The target is an MTH1187 family thiamine-binding protein from Nitrososphaerota.

Target sequence: MITAEISLVHVGSRSGTSMSKEIAIAFDAISGIKDLRATLTPLGTQIQSNSMVDILNAINIAHEAVKSSGIKRIISIVHIDERLDKEQNLDQKVDSVINKLK

Starting minibinder: GVVVERDDNVIRARDGNVYYAVRLDDDGSFAIELEMDDDEGEASQAEVIERIRDAMEALRARRAQ

In silico complex, binder last:
């Protein structure tokens, strides 16, 4: 199981600092990928898949979708965690942190 | 031109309007920064993704030694 987070940190030369439209465009495009789970977050998209190729392809699809909306410059940060034991998905990662907040 | 820099846990490169940095963290996860300021071709974008994959494999193989 591979989990990842794709965060858009800069797009184009838009006035203002809001990227919510571009985050939505990227999420929508990633959500169309079969055999990949996508979850919207405040700063981007979390994804999980059994295939590293699909994770990396999701990066490409996200950048292309935002570029196709008219944005010329995109900077993203991607964090990728590959779990070899297959025991932990995105929900379980959050639960593990919540249990530490007691 | 293309500039590639290598440290023990990081591979980074700049090729014109494309920049990437791939870091392998101590817990085995990757952090990737990708900048694309290029209105040309999806082929250029796909090529960068393959280079990122190659960088990830190289870093993991080095750590495994």
């Amino acid at each position: 199981m591979i989990t990842a987070e794709i965060s858009l940190v800069h797009v184009g030369s838009r006035s203002g600092t809001s990227m919510s439209k571009e985050i939505a465009i990227a999420f929508d495009a990633i959500s169309g990928i079969k055999d990949l789970r996508a979850t919207l977050t405040p700063l981007g998209t979390q994804i999980q898949s059994n295939s590293m190729v699909d994770i990396l392809n999701a990066i490409n699809i996200a950048h292309e979708a935002v570029k196709s909306s008219g944005i010329k410059r995109i900077i993203s940060i991607v964090h990728i965690d590959e779990r070899l034991d297959k025991e932990q998905n995105l929900d379980q990662k959050v639960d593990s942190v919540i249990n530490k907040l007691k | 031109g293309v500039v590639v820099e290598r440290d023990d846990n990081v591979i980074r490169a700049r090729d014109g309007n494309v920049y990437y940095a791939v870091r392998l963290d101590d817990d085995g996860s990757f952090a990737i920064e990708l900048e694309m300021d290029d209105d040309e071709g999806e082929a250029s974008q796909a090529e960068v993704i393959e280079r990122i994959r190659d960088a990830m494999e190289a870093l993991r193989a080095r750590r495994a030694q």

All structures and binding effects here come from computation, not from measurement.

The first variant makes Phe30Tyr + Glu40Asp in the binder. Phe30, in strand 4, forms a backbone hydrogen bond with target Ile80, while loop residue Glu40 has no steady contact. The pair is predicted to leave the binder about as potent as before. Tyr30 keeps the bond and adds packing on Ile80, and Asp40 stays free. Backbone pairing probably tolerates so similar a ring. The starting design remains the template, the best design so far, on which each variant is built.

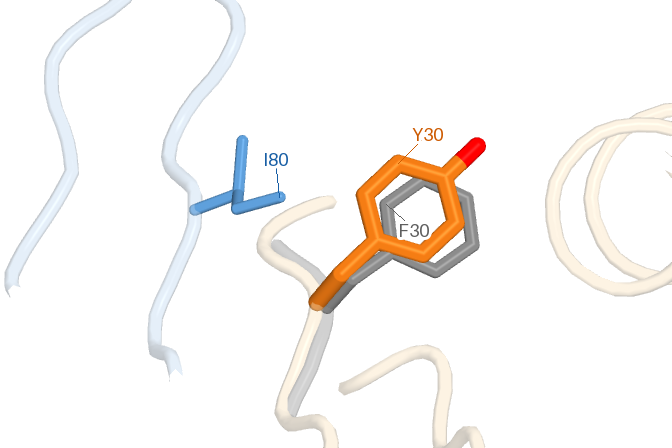
Phe30Tyr beside target Ile80, with the old side chain in gray, the new one in orange and target residues in blue. The close-ups each come from a single predicted structure, whose polar contacts are dashed; a bond that most other predictions lack is treated as absent in the text.

Ala46Ser + Arg60Pro alters helix 1, where Ala46 grazes target Asn60 and Arg60 forms a salt bridge with target Glu82. Per the model, binding moves downward. Neither new residue holds a contact, and binder Met56 stops packing on target Leu56. Proline removes the charge pair and may also distort the helix.

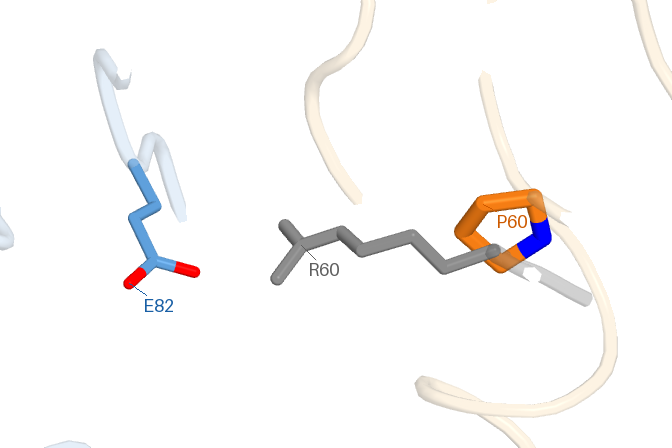
Arg60Pro with target Glu82.

In Ile32Leu + Asp38Ser, strand residue Ile32 pairs its backbone with target Val78, and loop residue Asp38 only brushes target Lys67 and Lys72. Introduced into this binder, the pair is a predicted setback. Yet Leu32 adds packing on Val78, and Ser38 packs on Lys67 and hydrogen-bonds to the Lys72 backbone. Binder Ile49 does lose target Ile59, hinting at disturbed helix packing, but the contacts offer no clear explanation.

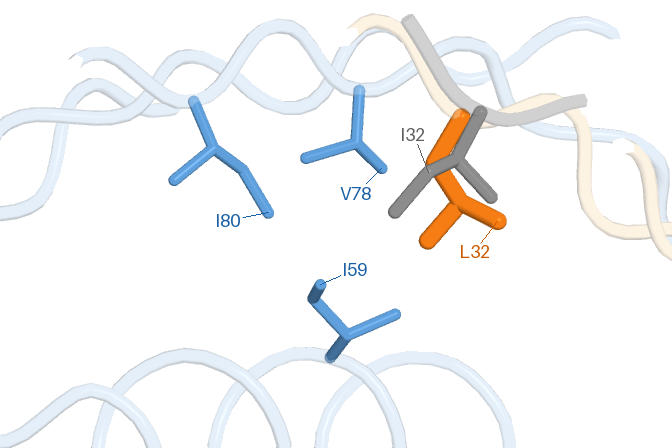
Ile32Leu among target Ile59, Val78 and Ile80.

Ile32Glu + Glu33Pro + Asp39Asn + Ile49Tyr replaces the partner of target Val78, a strand residue resting on target Ile77, a loop salt bridge to target Lys72, and a helix residue packed on target Leu56, Ile59 and Asn60. From what the model says, the set likely diminishes binding greatly. No reliable pose emerges. Proline in a paired strand, charge near hydrophobic residues and a bulky ring are all plausible causes.

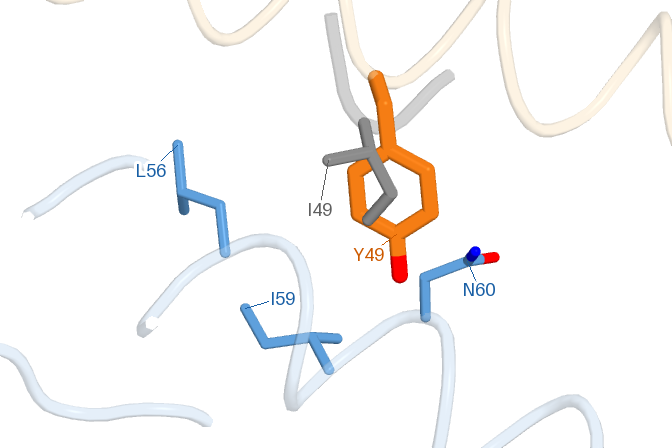
Ile49Tyr, overlaid on the template's pose, with target Leu56, Ile59 and Asn60.

Next comes Phe30Leu + Glu42Met + Ile52Pro + Met56Lys. Phe30 pairs with target Ile80, and loop residue Glu42 is free. In the helix, Ile52 skims target Leu56, and Met56 packs on target Met52, Leu56 and Ile80. Relative to the template, the modelled interaction becomes far weaker. The binder's placement is uncertain, perhaps because proline breaks the helix or lysine brings charge to a greasy patch.

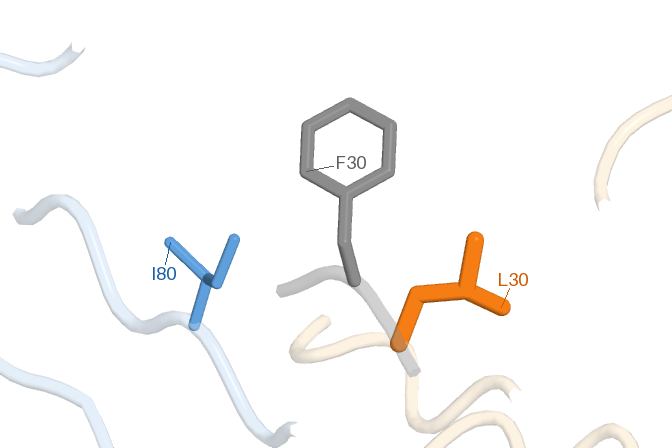
Phe30Leu with target Ile80.

Asp39Thr + Glu40Ala + Glu42Pro + Arg53Ser changes the loop's bridge to target Lys72, two free loop residues, and a helix residue lying on target Leu56. These mutations render the binder neither clearly more nor less potent in the prediction. The bridge disappears and Ser53 hardly reaches Leu56, while Ala40 gains a backbone hydrogen bond to target Lys67. The lost contacts seem dispensable, or are offset.

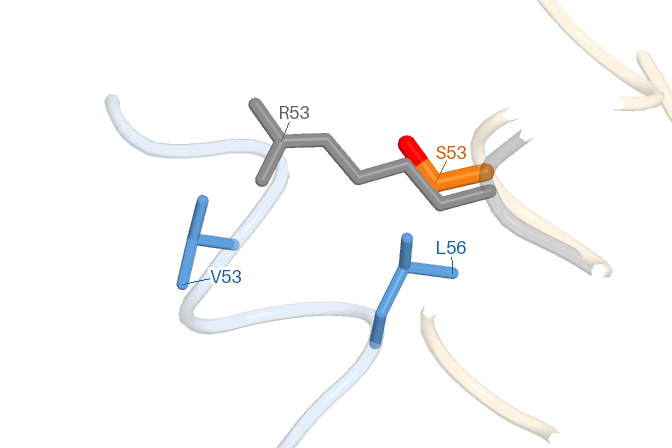
Arg53Ser with target Val53 and Leu56.

In Met36Arg + Glu40Pro + Glu42Asp + Gln45Thr, strand residue Met36 pairs with target Ile74, the two glutamates are free, and helix residue Gln45 hydrogen-bonds to target Asn60. Computed binding stays about level. Arg36 keeps the pairing but sits near the like charge of target Lys67. Thr45 packs on target Asn60 and Glu64 and hydrogen-bonds to the latter, possibly compensating. The starting design is still the template.

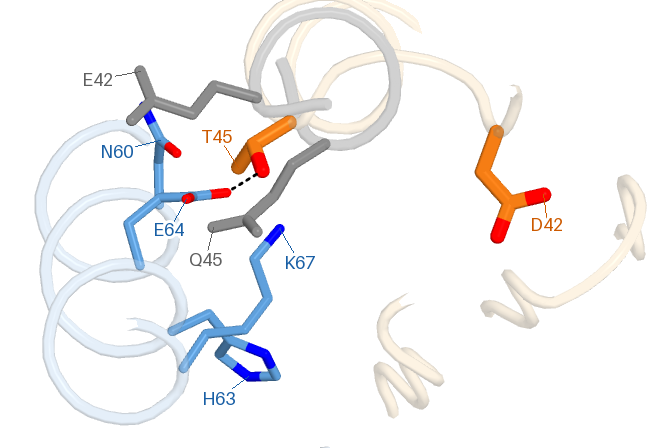
Gln45Thr and Glu42Asp with target Asn60, His63, Glu64 and Lys67.

Met36Val + Ile49Met revisits the backbone partner of target Ile74 and the helix residue on target Leu56, Ile59 and Asn60. In this binder, the pair is a predicted improvement. Val36 retains the backbone bond, and Met49 packs on Leu56 and Asn60 but no longer on Ile59. These contacts do not explain the gain, though valine generally favors strands and methionine helices. This variant becomes the template, with binder Asp38 now bridging to target Lys67 and Gln45 only lightly engaged.

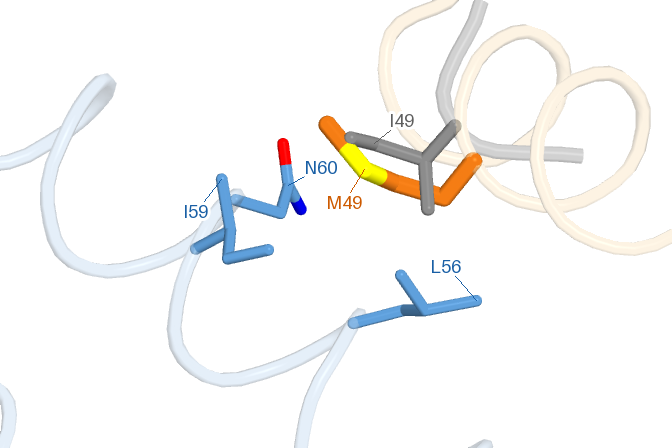
Ile49Met with target Leu56, Ile59 and Asn60.

Phe30Trp + Leu34Gly + Asp37Trp + Ala43Tyr falls mostly on strand 4. Phe30 pairs with target Ile80, Leu34 pairs with target Ser76 and packs on target His63, and Asp37 lies against target Arg73. Loop residue Ala43 is free. The model suggests that binding is sharply diminished. It finds no dependable pose. Glycine removes leucine's packing and may loosen the strand, although the new rings could also interfere.

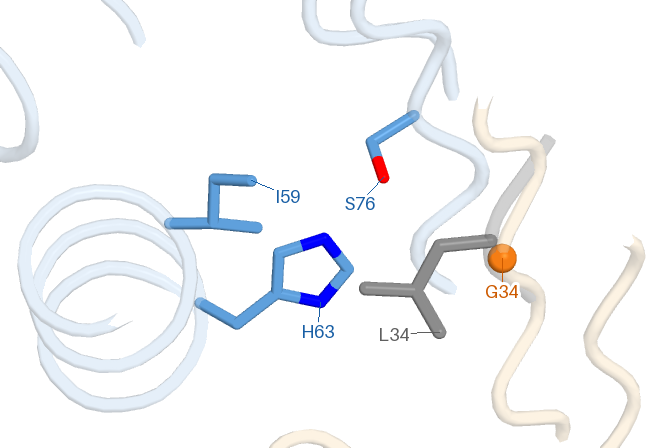
Leu34Gly with target Ile59, His63 and Ser76.

Phe30Trp + Leu34Thr + Arg53Ile + Met56Lys combines the positions facing target Ile80 and His63 with Arg53, on target Val53 and Leu56, and Met56, on target Met52 and Leu56. Against the template, the predicted interaction is much weaker. The complex is again poorly defined. Threonine suits strands but may not fill leucine's space, and lysine again meets a hydrophobic surface.

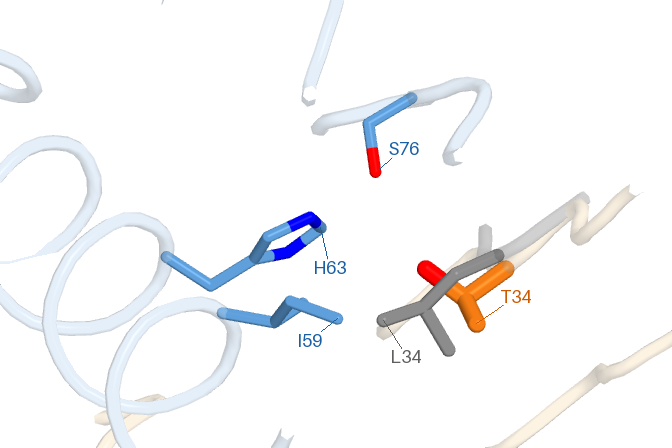
Leu34Thr, overlaid on the template's pose, with target Ile59, His63 and Ser76.

Arg53Trp + Arg60Trp replaces the helix arginines that lie on target Val53 and Leu56 and bridge to target Glu82, respectively. The pair renders the binder less potent in the model. Trp53 keeps the same partners, Trp60 trades the bridge for packing on target Leu84, and binder Ser29 loses target Asp81. Aromatic packing seems a poor substitute for the charge pair.

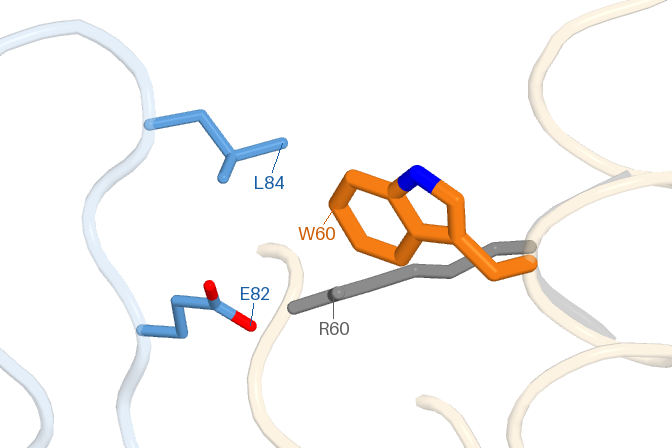
Arg60Trp with target Glu82 and Leu84.

With Leu34Arg + Val36Ala, the old residues pair with target Ser76 and Ile74, and Leu34 also packs on target His63. Per the model, binding falls steeply. No trustworthy pose remains. Arginine probably fits badly in leucine's place, and alanine may weaken the strand.

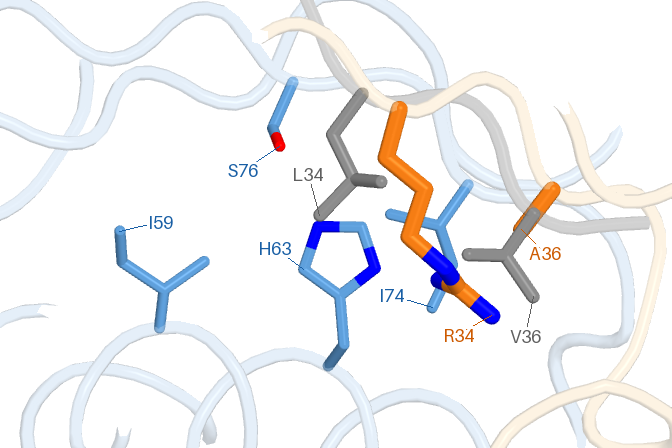
Leu34Arg and Val36Ala, overlaid on the template's pose, with target Ile59, His63, Ile74 and Ser76.

In Asp38Asn + Ala46Val, Asp38 packs and bridges to target Lys67 and pairs with the target Lys72 backbone, while Ala46 grazes target Asn60. The change is predicted to be roughly neutral. Asn38 loses the bridge but packs on both lysines and hydrogen-bonds to the Lys72 backbone. Val46 remains marginal. Negative charge at binder position 38 thus appears replaceable.

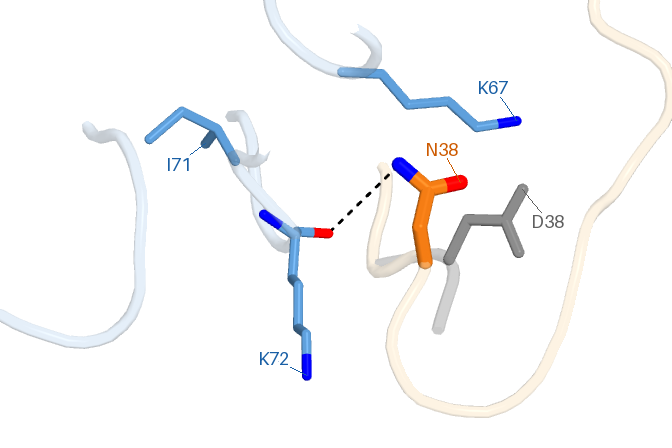
Asp38Asn with target Lys67, Ile71 and Lys72.

Val36Phe + Asp39Asn changes the partner of target Ile74 and a loop residue now just skimming target Lys72. From what the model says, this likely has little effect on binding. Phe36 keeps the pairing and packs on target Lys67, while Asn39 is free. Binder Asp38 exchanges its Lys67 bridge for packing on Lys72, so gains and losses may cancel.

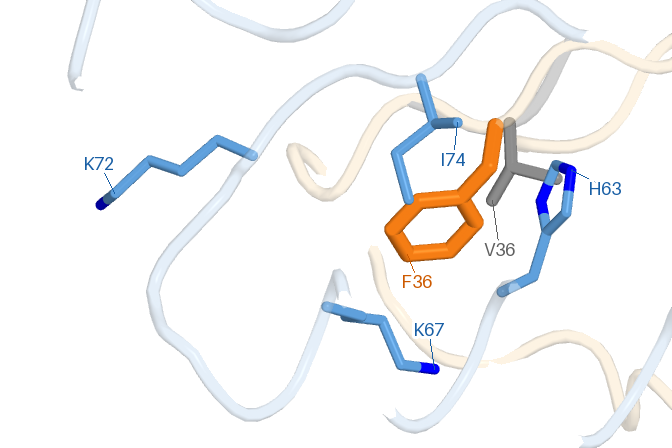
Val36Phe with target His63, Lys67, Lys72 and Ile74.

Leu34Trp + Glu35Leu + Asp38Lys + Arg60Phe replaces the leucine on target His63 and the residues bridging to target Arg73, Lys67 and Glu82. Relative to the template, the computed interaction weakens drastically. The binder cannot be placed with confidence. Lost charge pairs, a lysine facing target lysines and an oversized ring could each contribute.

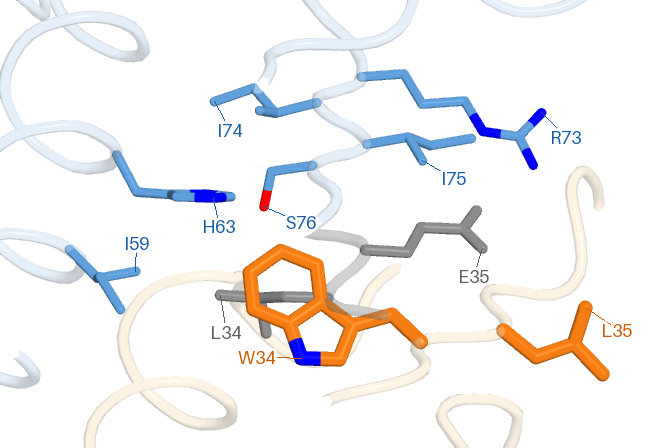
Leu34Trp and Glu35Leu with target Ile59, His63, Arg73, Ile74, Ile75 and Ser76.

In Ile32Tyr + Asp38Glu + Ala46Thr + Met49Leu, the old residues respectively pair with target Val78, engage target Lys67 and Lys72, brush target Asn60, and pack on target Leu56 and Asn60. The set is expected to render the binder far less potent. No pose is convincing. The other mutations are fairly conservative, so crowding by Tyr32 is a reasonable but unproven suspect.

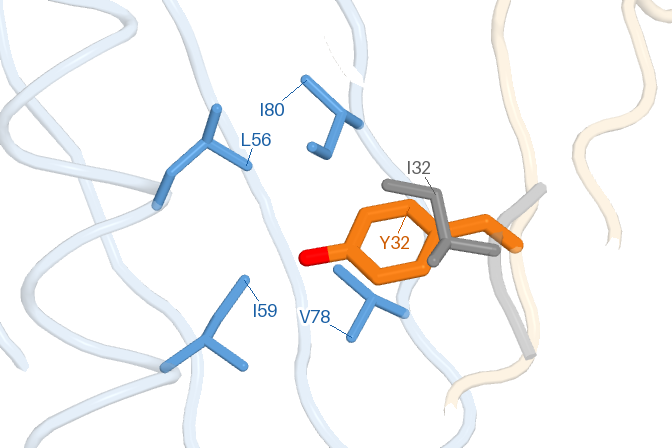
Ile32Tyr among target Leu56, Ile59, Val78 and Ile80.

Asp37Leu + Arg60Leu alters the strand residue against target Arg73 and the bridge to target Glu82. Modelled binding moves downward. Leu37 still packs on Arg73, but Leu60 finds no steady partner, again suggesting that the bridge matters.

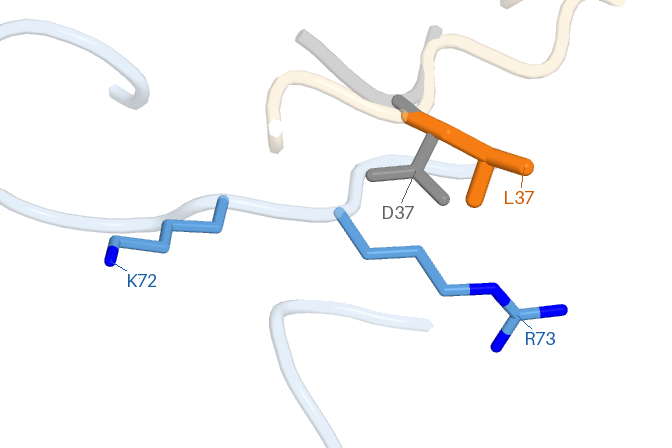
Asp37Leu with target Lys72 and Arg73.

Consider Glu33Arg + Glu35Gln + Asp39Ser + Met56Ala. Glu33 rests on target Ile77, Glu35 bridges to target Arg73 and packs on target Ile75, Asp39 skims target Lys72, and Met56 covers target Met52 and Leu56. The combination is a predicted setback. Arg33 reaches both isoleucines, but Gln35 keeps only Ile75, Ser39 and Ala56 are free, and binder Asp38 again swaps its Lys67 bridge for Lys72 packing. Lost charge pairing and hydrophobic cover probably outweigh the gains. The template still carries only Met36Val + Ile49Met.

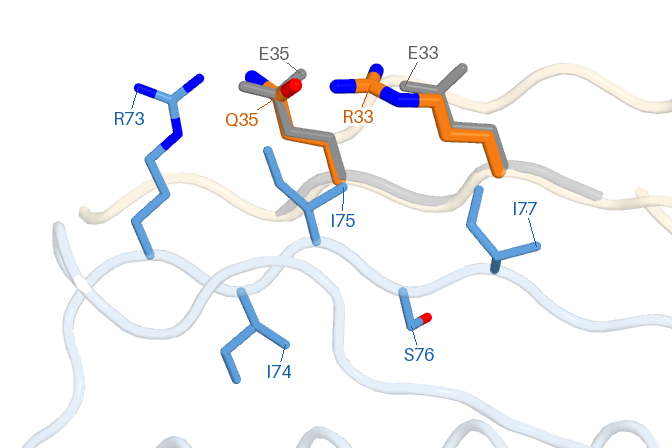
Glu33Arg and Glu35Gln along target Arg73, Ile74, Ile75, Ser76 and Ile77.

Glu33Leu + Glu35Asp + Asp38Tyr + Gln45Met changes the residues on target Ile77, on target Arg73 and Ile75, and on target Lys67 and Lys72, plus a glutamine grazing target Asn60, His63, Glu64 and Lys67. The model indicates that this likely enhances binding. Leu33 touches only lightly, and Asp35 preserves the Arg73 bridge. Tyr38 packs on both lysines and keeps the backbone bond, Met45 settles on Asn60, His63 and Glu64, and binder Glu42 now bridges to Lys67. Fuller packing with charge pairing retained may explain the gain, though no mutation is isolated. This variant becomes the template.

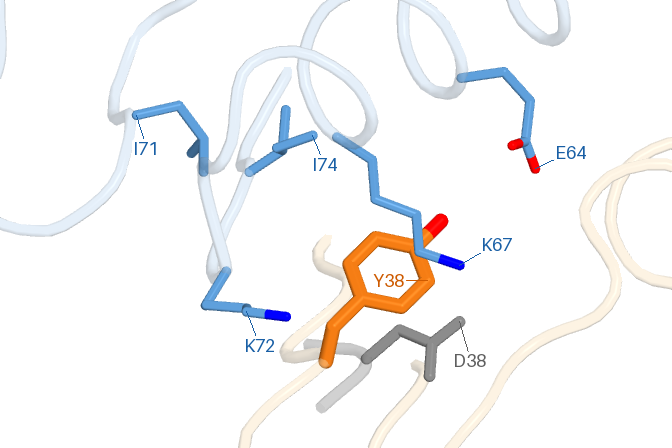
Asp38Tyr with target Glu64, Lys67, Ile71, Lys72 and Ile74.

The best design overall, predicted to bind better than the start through a confidently modelled interface, carries Glu33Leu + Glu35Asp + Met36Val + Asp38Tyr + Gln45Met + Ile49Met.

Final sequence: GVVVERDDNVIRARDGNVYYAVRLDDDGSFAILLDVDYDEGEASMAEVMERIRDAMEALRARRAQ

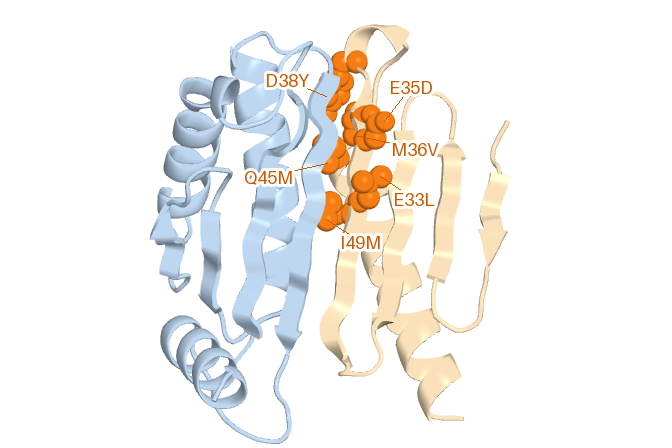
The final complex, with the target pale blue, the binder pale orange and side chains that differ from the start as orange spheres.

The predictions favor a binder whose positions 30, 32, 34, 36 and 38 pair by backbone with target Ile80, Val78, Ser76, Ile74 and Lys72. Keep binder Ile32 and Leu34, since every variant replacing either fares worse, albeit always alongside other mutations. Binder positions 36, 39, 40 and 42 are more forgiving, and tyrosine at 38 suits the target's lysines.

On the binder's helix, the model favors flexible hydrophobic side chains, with methionines at 45, 49 and 56 covering the target helix from Met52 to Glu64. It also favors an acid at binder position 35 for target Arg73 and arginine at 60 for target Glu82. Avoid proline in the paired strand or helix, charge or large rings at 32 and 34, and lysine or alanine at 56.